The target is the E3 ubiquitin ligase TRIM40.

Target sequence: MNADSDVCPICLCPKRRIVSIRCKHTFCKNCLKDYYAISDVKTCPMCRAPFEYYIRESFGSIRIVFLN

Starting antibody Fv, numbered sequentially along each chain: VH: EVQLVESGGGLVQPGGSLRLSCAASGFPFKYYAINWVRQAPGKGLEWVGFIRNRRAGYTTEYSTSVKGRFTISRDNSKNTLYLQMNSLRAEDTAVYYCARGLLGNRADFWGQGTLVTVSS VL: DIQMTQSPSSLSASVGDRVTITCRASSSNNFLHWYQQKPGKAPKLLIYDISNLQSGVPSRFSGSGSGTDYTLTISSLQPEDFATYYCQQFEGMQLTFGQGTKLEIK

The two are predicted to dock like this:
Amino acid sequence: MNADSDVCPICLCPKRRIVSIRCKHTFCKNCLKDYYAISDVKTCPMCRAPFEYYIRESFGSIRIVFLN
Amino acid sequence: EVQLVESGGGLVQPGGSLRLSCAASGFPFKYYAINWVRQAPGKGLEWVGFIRNRRAGYTTEYSTSVKGRFTISRDNSKNTLYLQMNSLRAEDTAVYYCARGLLGNRADFWGQGTLVTVSS
Amino acid sequence: DIQMTQSPSSLSASVGDRVTITCRASSSNNFLHWYQQKPGKAPKLLIYDISNLQSGVPSRFSGSGSGTDYTLTISSLQPEDFATYYCQQFEGMQLTFGQGTKLEIK
């Protein structure tokens, strides 16, 4: 619907060390890890899509990191 | 059970100061941004400011109406949020709510509020 | 920079009616939320990020919108829905509320 913000919705700072999850929403890496650790429901805070890993992209490669 | 309990409201003269407290329990306080939101009698909601979570270093933002006069702080060892209000004006008369956000762009749980009356 | 205009400012409706409240924001983003407030009570989050129902909110509430125009809809009004409703946007490190819409029993 609307464009994603350059501000992390968890920490309210410009996004740093940006990661994505399967639904394509993006967050600061450590903010997403904190959120996952304390949430009872392991779903995207923006759209409720379930996730269990995040994606890091660098230099044309993709790295998948599991949170469980 | 999640609880937010505001206290410290009362009657104060213009130009005076007052400190509000918000006691939190039932959730891991350090992961949450906390807002102060006020509502003048018979009026709508007005955002006052927030203090960010631990990951963001507990930095603060304020509405233009209070910036320079109000200060938000938190004592994480006591799970308590503070609003220090200085140079109070009649237009600061309101019920003051504390309200938390795991996602700091909104408030998912609210206290019951404390009334501040600024009157000569 | 952010300005929020709700319409209508108030309305009267009957139990069972479909009610629509609108909110115009000055900025387009996904951080638009709706709150319900009953007299003498704290606000309660109803809908977050335009269209997601907060836990415990009845399915008769829905949100939609795009660009700068957003709506809250109650599909079949119940007696407990008579309240004041606020939209709120986050933009530019600020939270901004609309002026509110008072929903009264007809």

All structures and binding effects described here are computed, not measured.

Should heavy R55→N be made, recognition of the target is predicted to improve. In CDR-H2, arginine lies against target N30 and C31 and forms a salt bridge with target D34. Asparagine keeps the packing and hydrogen-bonds to D34 instead, suggesting that a compact polar group suits this helix without needing a charge. This design becomes the parent.

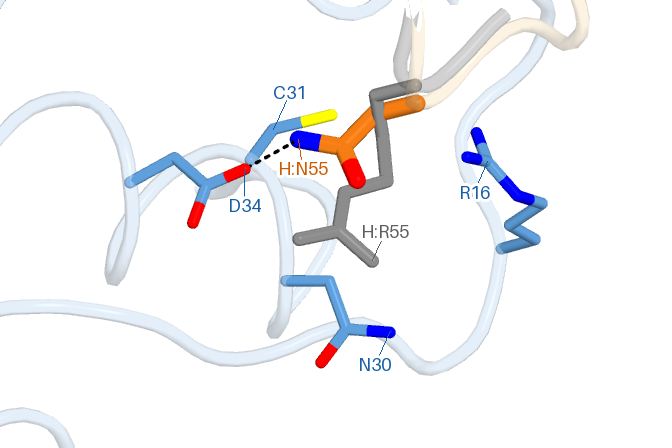
Heavy R55→N, with the old side chain in gray, the new one in orange, and target R16, N30, C31 and D34 in blue. Only one of the repeated predictions is pictured each time, with dashes for its possible hydrogen bonds; only those that persist from model to model count as bonds in the text.

Light N30→Q, on examination, leaves predicted binding about where it was. This CDR-L1 residue gives up packing and a backbone hydrogen bond at target N2 and contacts target M46 instead. The exchange appears even, and the parent is kept.

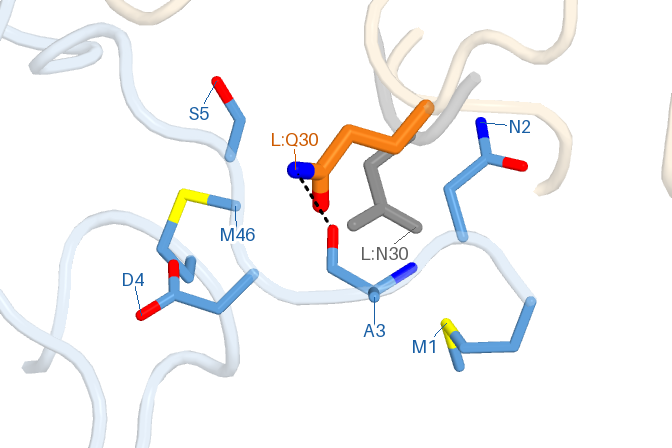
Light N30→Q near target M1 to S5 and M46.

For heavy N55→P, predicted affinity is greatly diminished versus the parent. Proline cannot donate the hydrogen bond to target D34, leaves target N30 and only grazes C31. Heavy Y31 also loses contact with D34. The rigid ring may additionally distort CDR-H2.

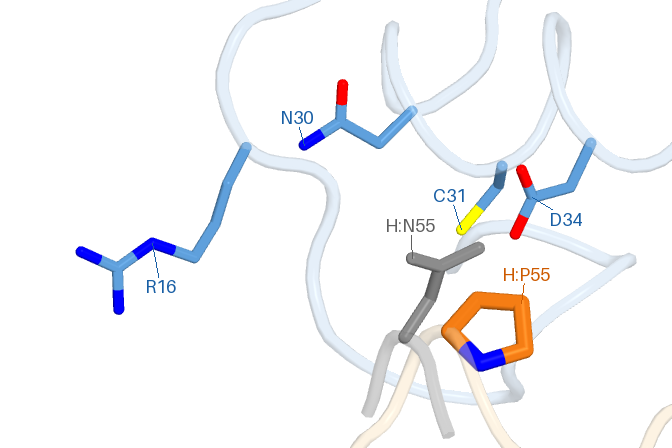
Heavy N55→P with target R16, N30, C31 and D34.

The heavy N105→Q design seems, in the model, to bind less strongly than the parent. Either amide in CDR-H3 touches target L12, so the local contact does not explain the drop. The cost may be indirect, since heavy N55 parts from target N30 and light N30 from target N2.

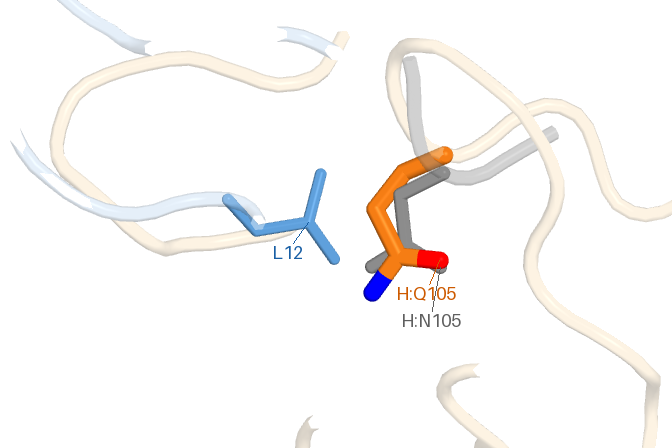
Heavy N105→Q beside target L12.

Compared with the parent, the design carrying heavy A56→G + heavy G104→R shows a predicted gain in affinity. In CDR-H2, position 56 only brushes target C11 and C13 either way. In CDR-H3, R104 preserves the backbone-to-backbone hydrogen bond with target P9 and adds packing against P9 and M46, while light S28 and N29 lose hydrogen bonds to target N2. Arginine's long aliphatic stem plausibly suits this nonpolar patch, but neither mutation is tested alone. Both pass into the new parent.

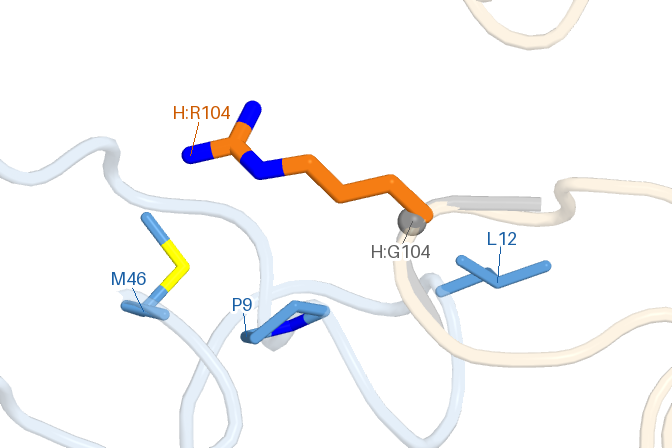
Heavy G104→R with target P9, L12 and M46.

Should heavy R52→S be made, recognition is expected to deteriorate. The CDR-H2 arginine hydrogen-bonds to the backbone of target L12 and rests against L12 and C13. Serine seems too short to do the same, and contacts gained elsewhere apparently fail to compensate.

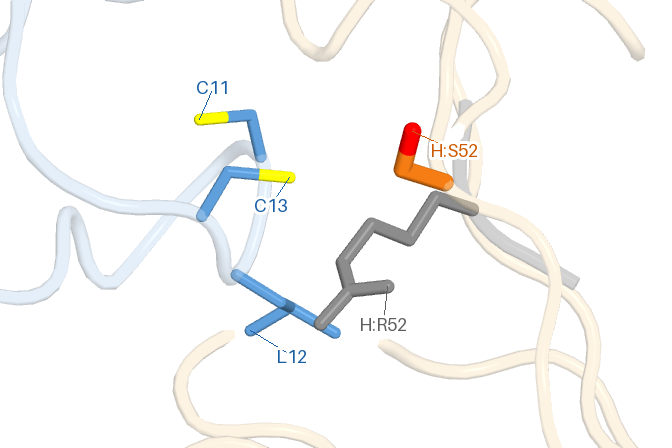
Heavy R52→S with target C11, L12 and C13.

A look at light F90→A shows impaired binding in the model. The CDR-L3 ring packs against target L12, whereas alanine makes no lasting contact, and light M93 also loses target V7. Reduced hydrophobic cover around L12 is the likely cost.

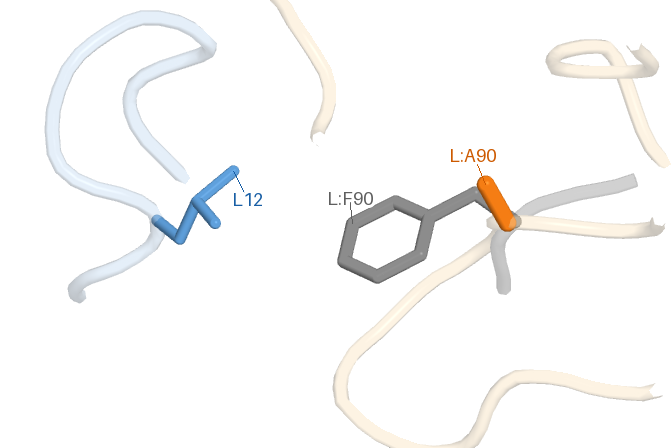
Light F90→A beside target L12.

For heavy L103→Y, predicted affinity stays near that of the parent. Tyrosine keeps this CDR-H3 position against target Y35 and P45 and also reaches P9 and I10. There appears to be room for a ring, but the wider contact brings no clear benefit, and leucine stays.

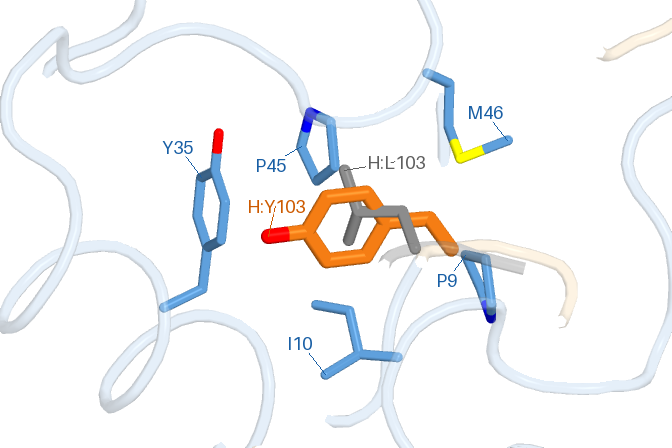
Heavy L103→Y among target P9, I10, Y35, P45 and M46.

The light M93→N design seems, by computation, to bind about as strongly as the parent. Methionine in CDR-L3 contacts target V7 and L12, while asparagine scarcely reaches L12. This packing therefore appears dispensable, although the mutation is not carried forward.

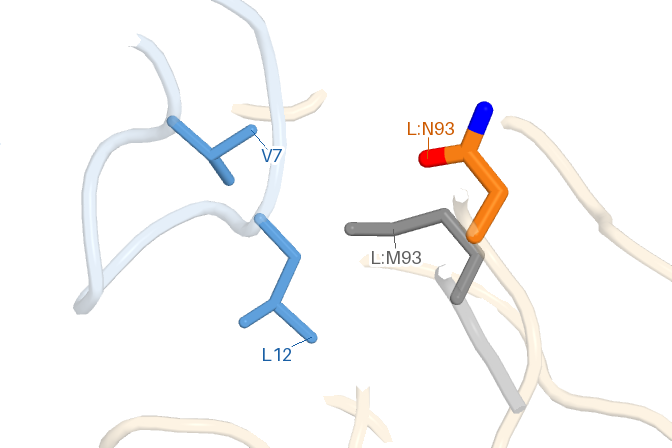
Light M93→N with target V7 and L12.

Compared with the parent, the design carrying heavy R52→K shows a large predicted loss of affinity. Lysine retains the charge, the packing against target L12 and the hydrogen bond to its backbone, but loses target C13. Nearby, heavy N53 loses its bond to target I10, and heavy N55 its contacts with target R16 and N30. Together with the serine result, this suggests that the broad guanidinium group helps seat CDR-H2 in a way that charge alone cannot.

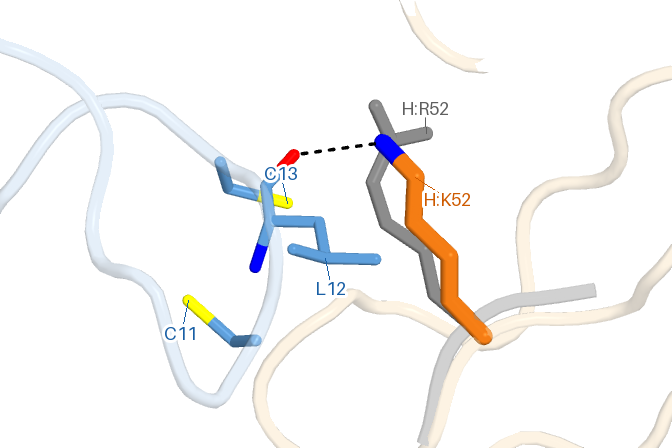
Heavy R52→K with target C11, L12 and C13.

Should heavy Y32→D be made, recognition is predicted to weaken. The CDR-H1 tyrosine leans on target I38, whereas aspartate finds no stable partner. Heavy N55 also loses its contacts with target R16 and N30. A short, charged side chain is probably a poor match for the nonpolar isoleucine.

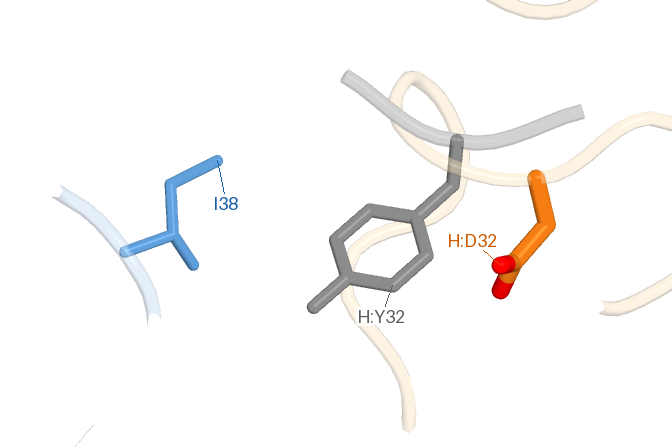
Heavy Y32→D beside target I38.

Heavy Y31→K + heavy F50→W, on examination, severely impairs predicted binding. In CDR-H1, lysine gains a salt bridge with target D34 but gives up the tyrosine's contact with target I38. In CDR-H2, tryptophan touches target L12 as phenylalanine does, while heavy N53 loses its bond to the backbone of target I10. Lost packing, added bulk or both could be responsible.

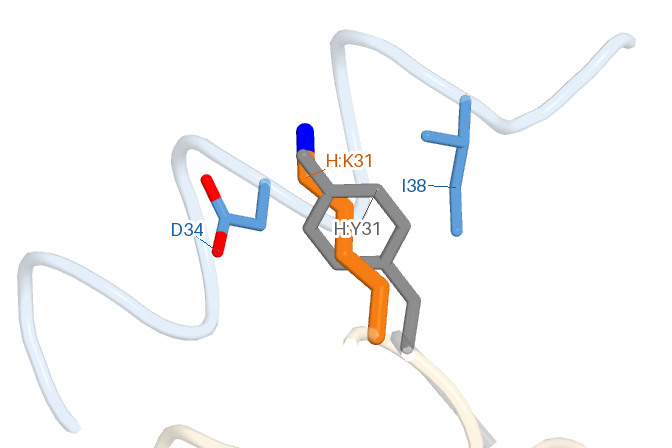
Heavy Y31→K with target D34 and I38.

For heavy A33→H, predicted affinity is improved over the parent. Alanine in CDR-H1 hardly meets target L12. Histidine packs against target C11 and L12 and hydrogen-bonds to the backbone of target I10, taking over that role from heavy N53. A ring that can both pack and bond seems to suit this loop, outweighing the contacts lost between heavy N55 and target N30 and between heavy R104 and target M46. This design becomes the parent.

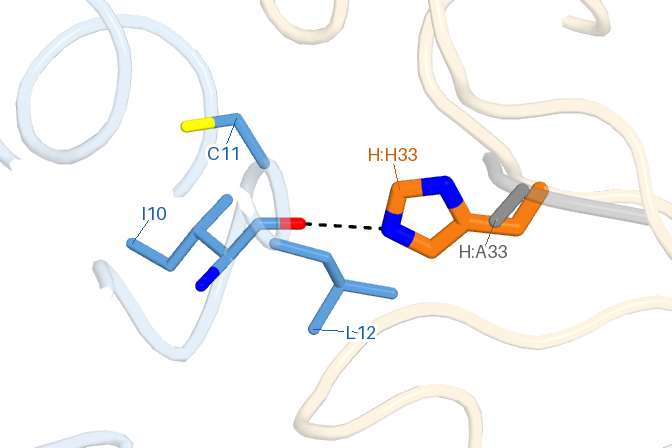
Heavy A33→H with target I10, C11 and L12.

The light D49→N design seems, in the model, to bind about as well as the parent. Neutralizing this CDR-L2 residue removes a salt bridge with target R48. Light N52 also leaves R48, and heavy R104 loses a hydrogen bond to the backbone of target P45. These interactions may contribute little overall, perhaps because water competes for the polar groups. The parent is kept.

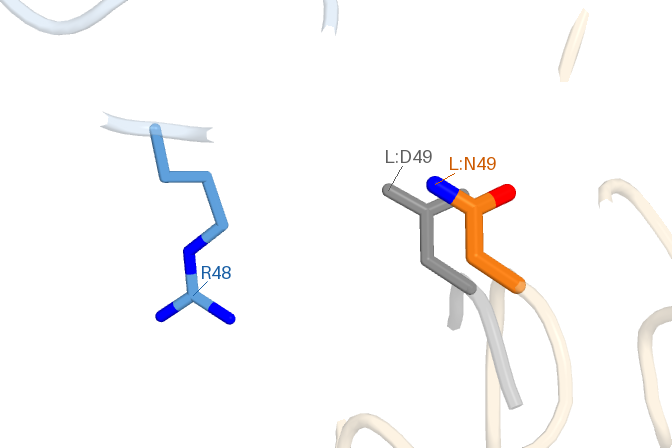
Light D49→N beside target R48.

Compared with the parent, the design carrying heavy N53→R + light F90→H shows a large loss of computed affinity. Arginine brings CDR-H2 closer against target I10, and histidine in CDR-L3 still contacts target L12. Elsewhere, heavy R52 gains a backbone bond to target C11 and heavy R104 trades target P45 for M46, while light D49 loses target R48 and light M93 loses target L12. A more polar ring beside leucine, or crowding by arginine, may be costly, but the two effects cannot be separated.

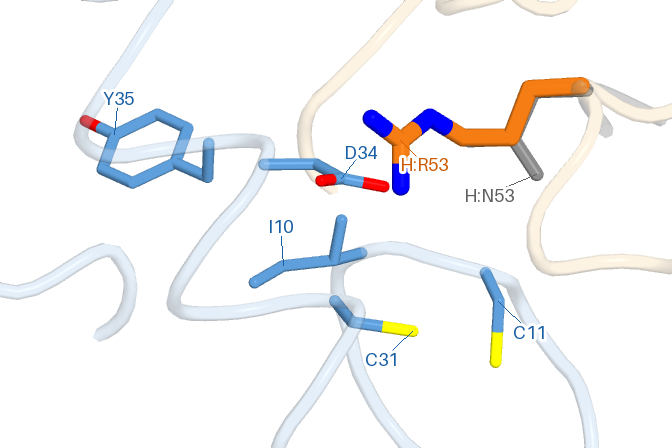
Heavy N53→R with target I10, C11, C31, D34 and Y35.

The best design carries heavy A33→H + heavy R55→N + heavy A56→G + heavy G104→R and is predicted to bind far better than the starting Fv.

Its sequence: VH: EVQLVESGGGLVQPGGSLRLSCAASGFPFKYYHINWVRQAPGKGLEWVGFIRNRNGGYTTEYSTSVKGRFTISRDNSKNTLYLQMNSLRAEDTAVYYCARGLLRNRADFWGQGTLVTVSS VL: DIQMTQSPSSLSASVGDRVTITCRASSSNNFLHWYQQKPGKAPKLLIYDISNLQSGVPSRFSGSGSGTDYTLTISSLQPEDFATYYCQQFEGMQLTFGQGTKLEIK

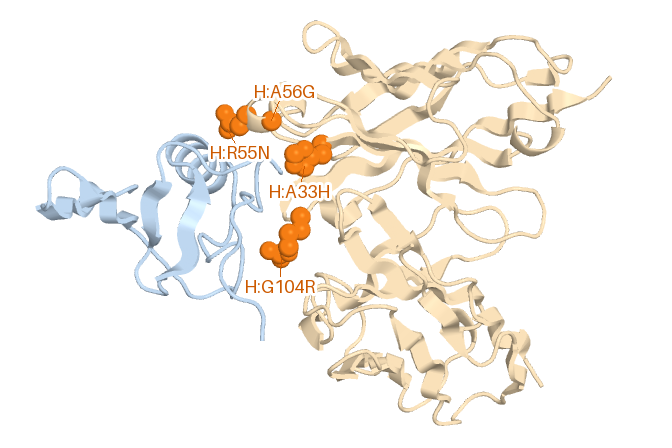
The final complex, with the target in pale blue, the binder in pale orange and side chains that differ from the start as orange spheres.

The predictions favor a binder that surrounds target L12 with packing side chains and hydrogen-bonds to the backbone of its loop. Aromatic rings at heavy 50 and light 90 and asparagine at heavy 105 provide packing, while histidine at heavy 33 and arginine at heavy 52 provide both. Arginine at heavy 104, favored together with glycine at heavy 56, engages target P9. Along the target helix, the preference is for asparagine at heavy 55 facing D34, tyrosines retained at heavy 31 and 32 near I38, and leucine or tyrosine at heavy 103 against Y35.

The predictions disfavor proline at heavy 55, serine or lysine at heavy 52, aspartate at heavy 32, glutamine at heavy 105 and alanine at light 90, as well as the pairs heavy Y31→K + heavy F50→W and heavy N53→R + light F90→H. The mutations tried at light 30, 49 and 93 make little predicted difference.